Tuning a minibinder against a DinB family protein

The binder covers a largely hydrophobic surface of a DinB family protein from Pelagibius sp., where helices meet an extended loop and a pair of strands. No binding was measured, so every structure and effect here comes from computer prediction.

Target sequence: MEPSRGGLILPGYLNEMAAYNAWQNGAVVGHLDALGEAERTAERGLFFGSLHRTFDHIATIDRWILDVVEGVGVRAIDLKELVFADWADLKAERARLDRRIDAVAARADQAWLDGVIEIESRSFGRTRRIPRGLYLVQMFNHQTHHRSQITGALWQMGINYGGTDIPFRPDSPY

Starting binder, 63 residues: GEVYIDPAKINVDEAIARWREAHKKGELTPAIDTEAVLAVILGGVPLDKIEPDLAEEVRYAMQ

The predicted pose of the binder on its target:
Amino acid sequence: MEPSRGGLILPGYLNEMAAYNAWQNGAVVGHLDALGEAERTAERGLFFGSLHRTFDHIATIDRWILDVVEGVGVRAIDLKELVFADWADLKAERARLDRRIDAVAARADQAWLDGVIEIESRSFGRTRRIPRGLYLVQMFNHQTHHRSQITGALWQMGINYGGTDIPFRPDSPY
Amino acid sequence: GEVYIDPAKINVDEAIARWREAHKKGELTPAIDTEAVLAVILGGVPLDKIEPDLAEEVRYAMQ
């Protein structure tokens, strides 16, 4: 058996990104919560249209990725509708997801992060073997991508969305 | 209640076939849709080898 050397990501990376995620999502929730429903749902020229829809999409994809990496059932959703049309429900879901991400980060070890999820398709002649760590990298990257769409729109609305640099989160141990 | 899809039990070919049949009949449900989209994403199915409507759903989800 060929040995597997070093993981794609370390548990330390996951812990740092979980803390960054909580800080940045908290900041975004604060800015969106200060807006009225009309401003959250207004067309902003974003791919998903509004701030609310973009934030709902982040939460939806986070939940799917977490369900996949933890090996639990993925909730069926109507992909053509908002999952959380009510802002209070979306806020609550964001908070639950951030706590769930913290819990995953607290217990993940290298072996688990390196463990692969395998899907085979005979008709398409392909077997995908993707480590859990790469799905988690995707989750954080996807969050940052769409948070950037949100903060870009906030800036155009005259809102200073604050600092976003990973090394300078307020609770950094460095 | 809510319907859940077990990613470990997804058969990519069967999930897409189920989507095709339901789509043809106008009987798509969130469960059939979610399973097919998951199957395409997790299976790495080329989008040019599936129905355009399913490919569009996957592209939207993958944004």
């Amino acid at each position: 058996m060929e040995p597997s050397r070093g993981g794609l990501i370390l548990p330390g990376y996951l812990n740092e990104m979980a803390a960054y995620n909580a800080w940045q999502n908290g900041a975004v929730v604060g800015h969106l919560d200060a807006l009225g429903e009309a401003e959250r749902t207004a067309e902003r020229g974003l791919f998903f249209g509004s701030l609310h829809r973009t934030f709902d999409h982040i939460a939806t994809i986070d939940r799917w990725i977490l369900d996949v990496v933890e090996g639990v059932g993925v909730r069926a959703i109507d992909l053509k509708e908002l999952v959380f049309a009510d802002w209070a429900d979306l806020k609550a879901e964001r908070a639950r997801l951030d706590r769930r991400i913290d819990a995953v980060a607290a217990r993940a070890d290298q072996a688990w992060l390196d463990g692969v999820i395998e899907i085979e398709s005979r008709s398409f002649g392909r077997t995908r073997r993707i480590p859990r760590g790469l799905y988690l990298v995707q989750m954080f990257n996807h969050q940052t991508h769409h948070r950037s769409q949100i903060t870009g729109a906030l800036w155009q609305m005259g809102i200073n969305y604050g600092g976003t640099d990973i090394p300078f989160r307020p609770d950094s141990p460095y | 209640g809510e319907v859940y899809i077990d990613p470990a039990k997804i058969n990519v070919d069967e999930a897409i076939a189920r989507w095709r049949e339901a789509h043809k009949k106008g009987e798509l449900t969130p469960a059939i849709d979610t399973e097919a989209v998951l199957a395409v994403i997790l299976g790495g199915v080329p989008l040019d080898k599936i129905e355009p409507d399913l490919a569009e759903e996957v592209r939207y989800a993958m944004q």

Each design changes the current lead, initially the starting binder, and is compared with it. Changed residues always belong to the binder, and the partners they touch belong to the target.

Suppose D13P and L42Y are introduced, where D13 hydrogen-bonds to the target's S121, R122 and S123, and L42 rests against V68, I119 and Y135. What happens to binding? It probably weakens sharply, and the binder cannot be placed reliably. Proline cannot make aspartate's side-chain bonds and tyrosine may crowd its site, so either could be responsible.

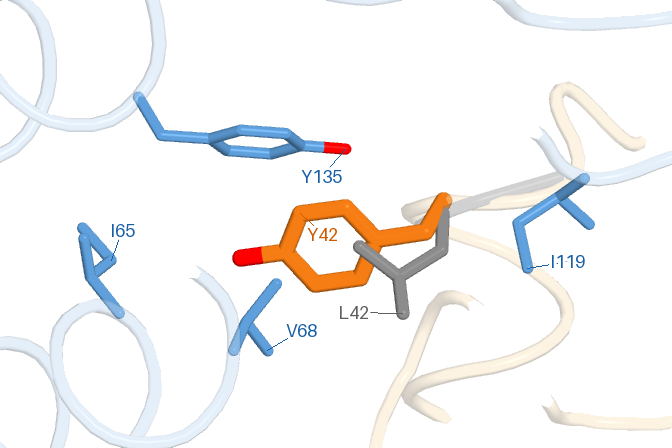
L42Y, overlaid on the earlier pose near V68, I119 and Y135, with the old side chain gray, the new one orange and target residues blue. In every panel, a dashed line is a polar contact in that particular model; the text counts only contacts that most of the models share.

V12 touches the target's S121, K49 touches F124, and Y60 lies against F47 and F48. Is the V12I, K49E, Y60W variant a stronger binder? No, it is predicted to bind about as well, and the lead stays. I12 adds I119 and F124, E49 only brushes F124, and W60 keeps both phenylalanines. Small gains and losses may cancel.

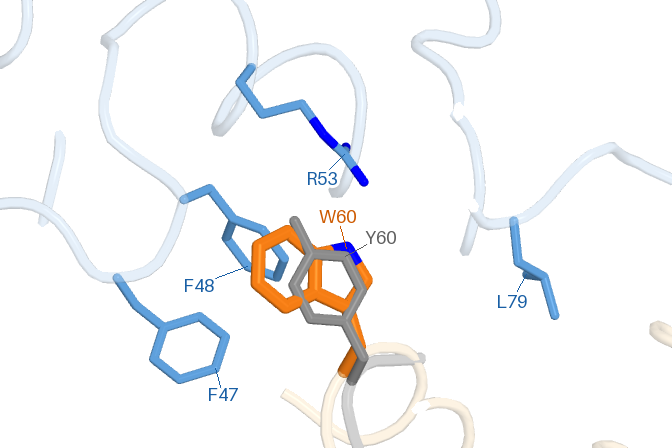
Y60W beside the target's F47 and F48.

Real talk, are A31W and D33G bad news, given that A31 grazes the target's A76 and D33 grazes L79? No, the predicted news is neutral, and neither is kept. W31 settles against A76 while G33 has no lasting partner, suggesting that these peripheral contacts count for little.

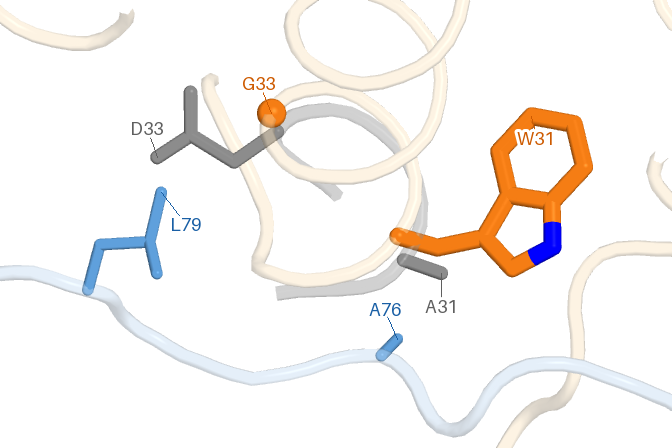
A31W and D33G near the target's A76 and L79.

E2 leans on the target's R75, and L38 on V74. What is the call on E2L with L38A: keep, cut or indifferent? Cut, as predicted binding worsens greatly, leaving no trustworthy pose. Losing a negative charge beside arginine could hurt, as could shrinking the hydrophobic cover over V74.

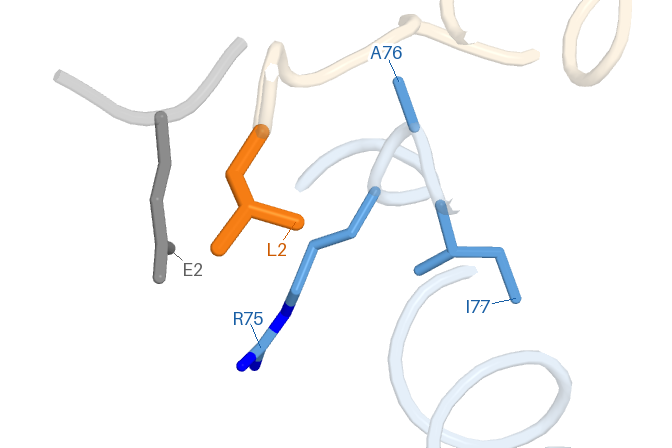
E2L beside the target's R75, A76 and I77.

V12 meets the target's S121, G43 skims I119, R126 and R128, and I50 skims F124. How do V12I, G43P and I50L affect binding strength? It falls steeply in the model, and the binder's position becomes uncertain. V12I was tolerated earlier, so a plausible culprit is proline distorting the binder's second helix, though I50L is not cleared.

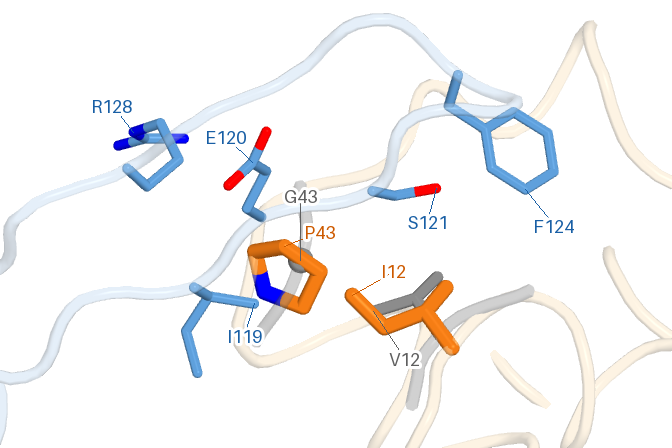
V12I and G43P near the target's I119, S121, F124 and R128.

Suppose L42V and Y60W go in, replacing the leucine against the target's V68, I119 and Y135 and the tyrosine against F47 and F48. What follows? Binding likely weakens a great deal. V42 reaches only I119, while W60 keeps its partners and adds R53. Since Y60W appeared in a neutral design, valine's short reach is the likelier cause.

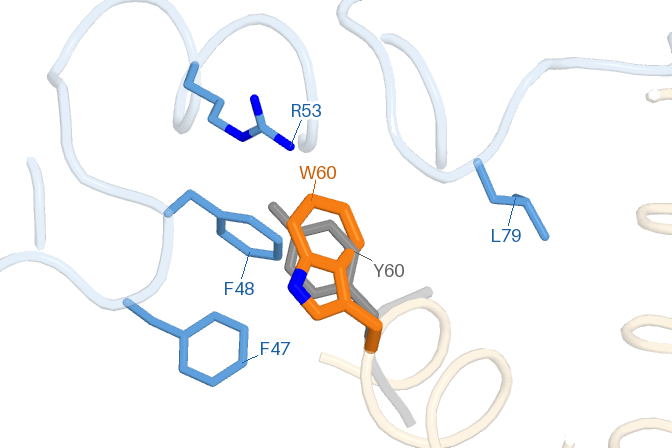
Y60W with the target's F47, F48 and R53.

Y4 lies along the target's G73 and R75, L42 against V68, I119 and Y135, and K49 against F124. Is the Y4F, L42M, K49E variant stronger? Yes, it is predicted to be, and it becomes the current lead. F4 and E49 keep the same partners, and M42 holds V68 and I119. Flexible methionine may fit more comfortably, but the contacts do not explain the gain.

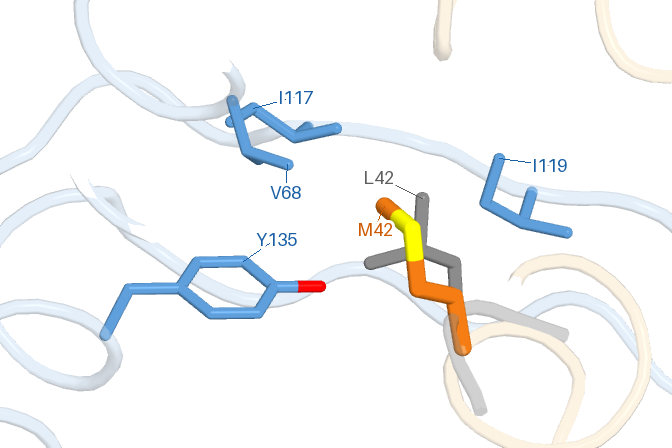
L42M among the target's V68, I117, I119 and Y135.

Is I16V bad news, when I16 has no persistent target contact in this lead? No, it is computed to be neutral, and the lead stands. V16 also stays clear of the target, so losing one carbon probably matters little.

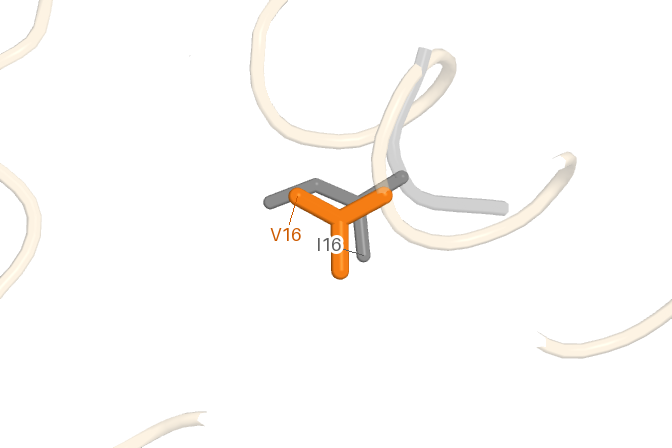
I16V, with no target residue close enough to draw.

P30 sits against the target's A76 and I77. Should P30N be kept or cut? Keep it, since predicted binding improves, making this the current lead. N30 retains both partners and adds D78, while the binder's I10 and V12 gain I119, and D33 gains L79. Replacing rigid proline may let the binder settle differently against the loop.

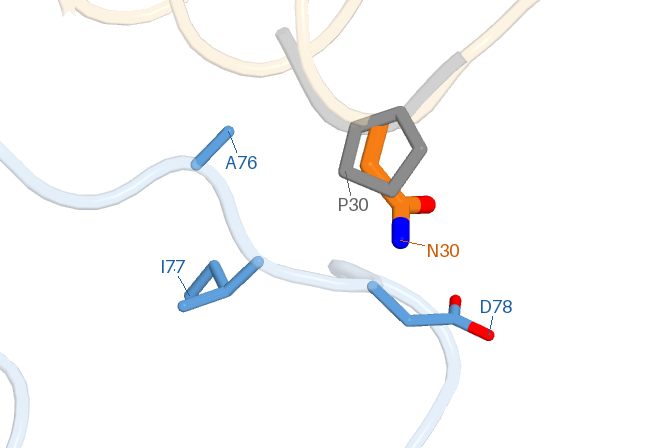
P30N beside the target's A76, I77 and D78.

I5 pairs its backbone with the target's V74 and touches A76, while D13 bonds to R122 and S123. Q63 rests on F47 and F48, its backbone bonded to H142 and H146. What is the impact of I5L, D13H and Q63E? Modelled binding strength decreases. E63 preserves its contacts, but L5 loses A76 and H13 merely brushes S123. The missing aspartate bonds are a likely cost.

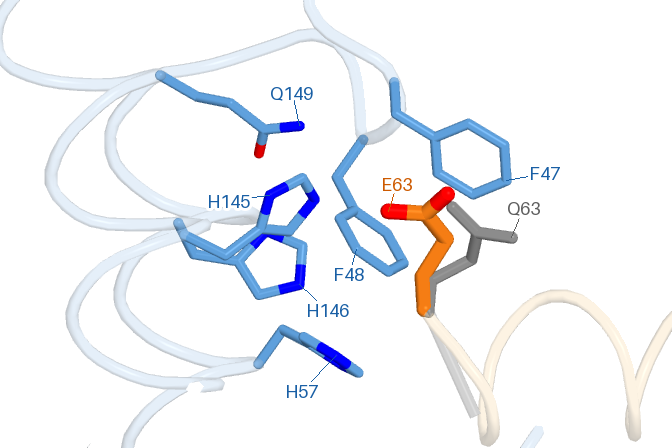
Q63E near the target's F47, F48, H57 and H146.

Here I16 grazes the target's F124, D33 touches L79, and E57 grazes L79. What happens if I16V, D33E and E57L are introduced? Binding likely improves, and all three enter the current lead. V16 and E33 make little or no contact, whereas L57 presses against L79 and the binder's A61 gains W64. Pairing two leucines plausibly helps, though no design isolates that change.

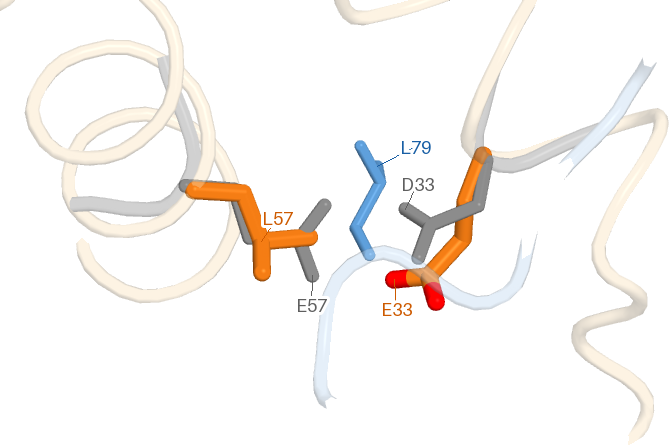
E57L and D33E around the target's L79.

I5 holds the target's V74 and A76, Y60 meets F47 and F48, and A61 touches W64. Does the I5L, Y60R, A61L variant bind more strongly? No, it is expected to be weaker. L61 adds L79, but L5 again loses A76 and R60 loses F47. Giving up an aromatic ring beside the phenylalanines may contribute.

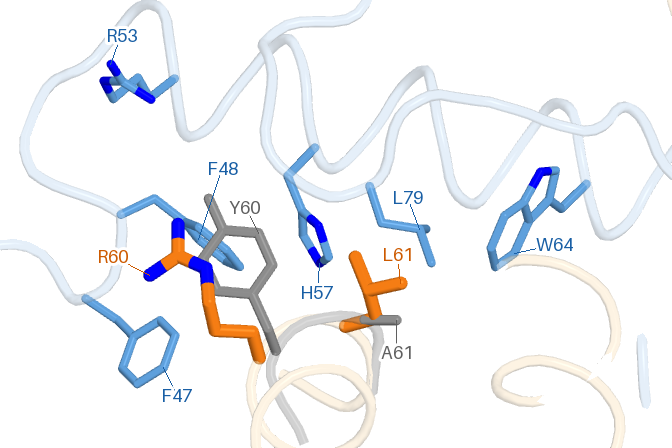
Y60R and A61L near the target's F47, F48, W64 and L79.

P7 covers the target's V68 and V74, E33 skims L79, and T34 touches A76 while bonding to the backbone of I77. Are P7T, E33K and T34A bad news? Yes, predicted binding suffers badly. T7 and K33 keep the same neighbors, but A34 has no hydroxyl to bond with I77. That loss, perhaps alongside a looser binder loop without proline, could explain the drop.

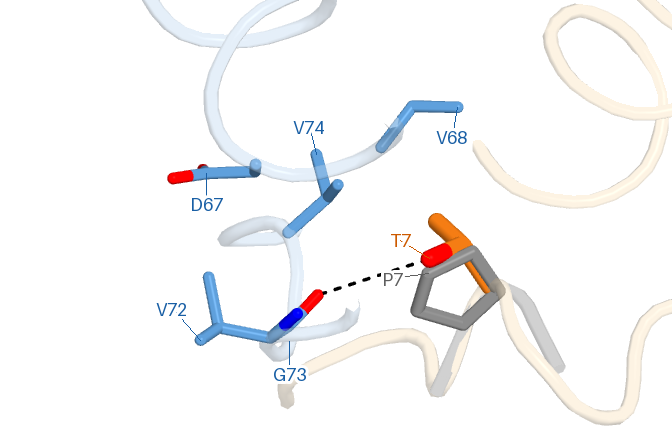
P7T near the target's V68, G73 and V74.

D6 has no regular partner, N30 touches the target's A76, I77 and D78, and M42 meets V68 and I119. What is the call on D6N, N30P and M42L? Cut, because computed binding worsens. N6 brushes G71 and G73, P30 keeps only I77, and L42 trades I119 for Y135. Two changes undo parts of earlier gains, which probably explains the decline.

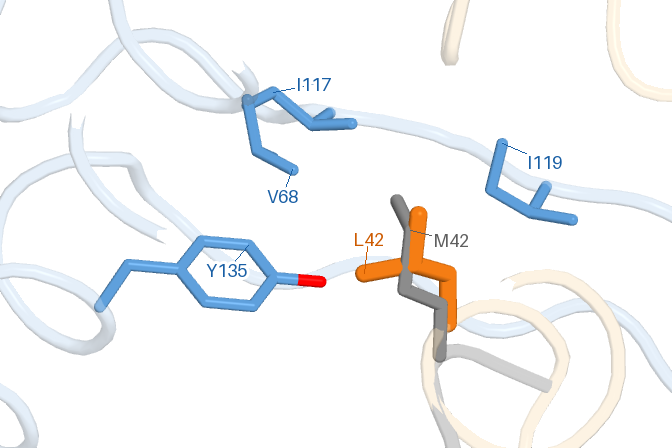
M42L among the target's V68, I119 and Y135.

I5 grips the target's V74 and A76, D13 bonds to S121 through S123, and P46 touches R126. What do I5F, D13N and P46L do to binding strength? It is predicted to decrease greatly. F5 loses the backbone bond to V74, N13 bonds only to R122, and L46 bonds through its backbone to S123. The binder's E2 and V3 also release R75 and A76, suggesting that bulky phenylalanine dislodges this segment.

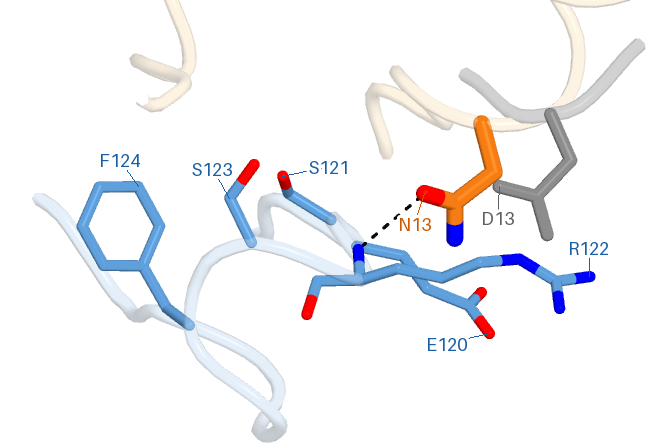
D13N beside the target's S121, R122 and S123.

Suppose G43A and A61W are made, where G43 skims the target's I119, R126 and R128, and A61 touches W64. How does binding respond? It likely improves, and this design takes the lead. A43 meets I119, while W61 nestles among the target's H57, T60, I61, W64, I77 and L79 and bonds to the backbone of L79. Tryptophan seems to fill a hollow with its rings, although alanine may also steady the second helix.

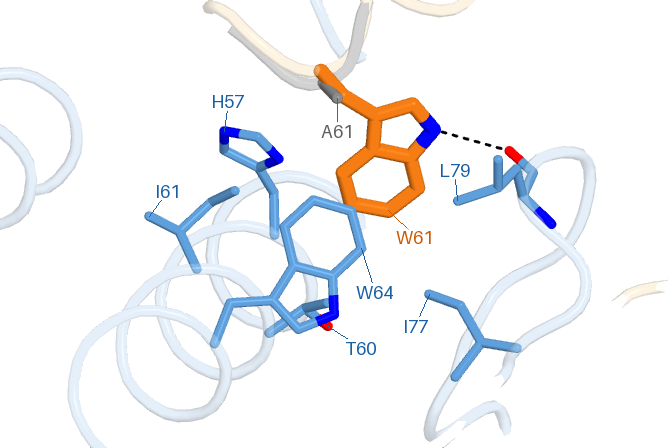
A61W among the target's H57, T60, I61, W64, I77 and L79.

I5 holds the target's V74 and A76, P7 covers V68 and V74, and A43 touches I119. Is the I5Y, P7R, A43R variant stronger? No, it is predicted to be far weaker, with no dependable placement. All three side chains grow and two become charged beside hydrophobic partners, so crowding or buried charge may be responsible.

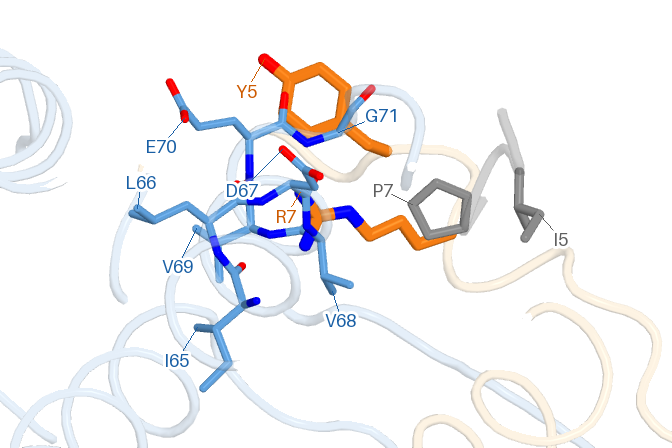
P7R and I5Y, overlaid on the earlier pose near the target's D67, V68 and G71.

The best design overall is the lead that gained G43A and A61W, and it also carries Y4F, I16V, P30N, D33E, L42M, K49E and E57L. It is predicted to bind far better than the starting binder, with a confidently modelled interface.

Final binder: GEVFIDPAKINVDEAVARWREAHKKGELTNAIETEAVLAVIMAGVPLDEIEPDLAELVRYWMQ

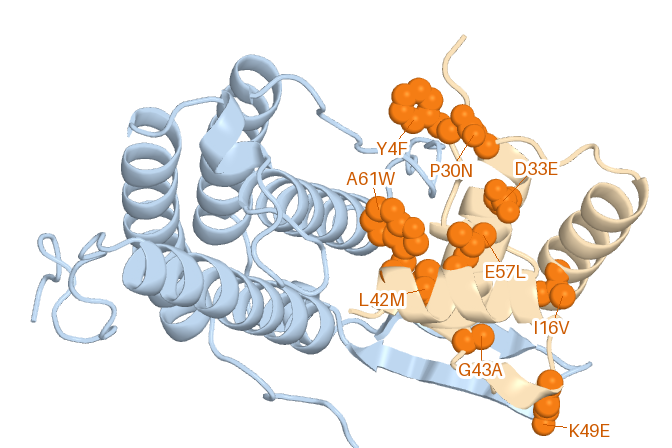
The final complex, with the target pale blue, the binder pale orange and side chains that differ from the start as orange spheres.

On this target, the predictions favor hydrophobic side chains sized to their sites. These include tryptophan at binder position 61 in the hollow by the target's W64, leucine at 57 against L79, and an aromatic ring at 60 against F47 and F48. Methionine at 42 spans the target's V68 and I119, with a small alanine beside it at 43.

Along the target's extended loop, the predictions favor the binder's E2 by R75, I5 paired with V74, P7 and L38 over V74, N30 by D78, and T34 bonded to I77. Across the interface, the binder's D13 supplies hydrogen bonds to the turn from S121 to S123.

The changes to avoid are replacing the binder's I5 or D13, removing the hydroxyl at 34, putting valine or tyrosine at 42, and placing proline or arginine at 43. These were all tested alongside other changes, so each warning is an inference, and only P30N shows a predicted benefit on its own.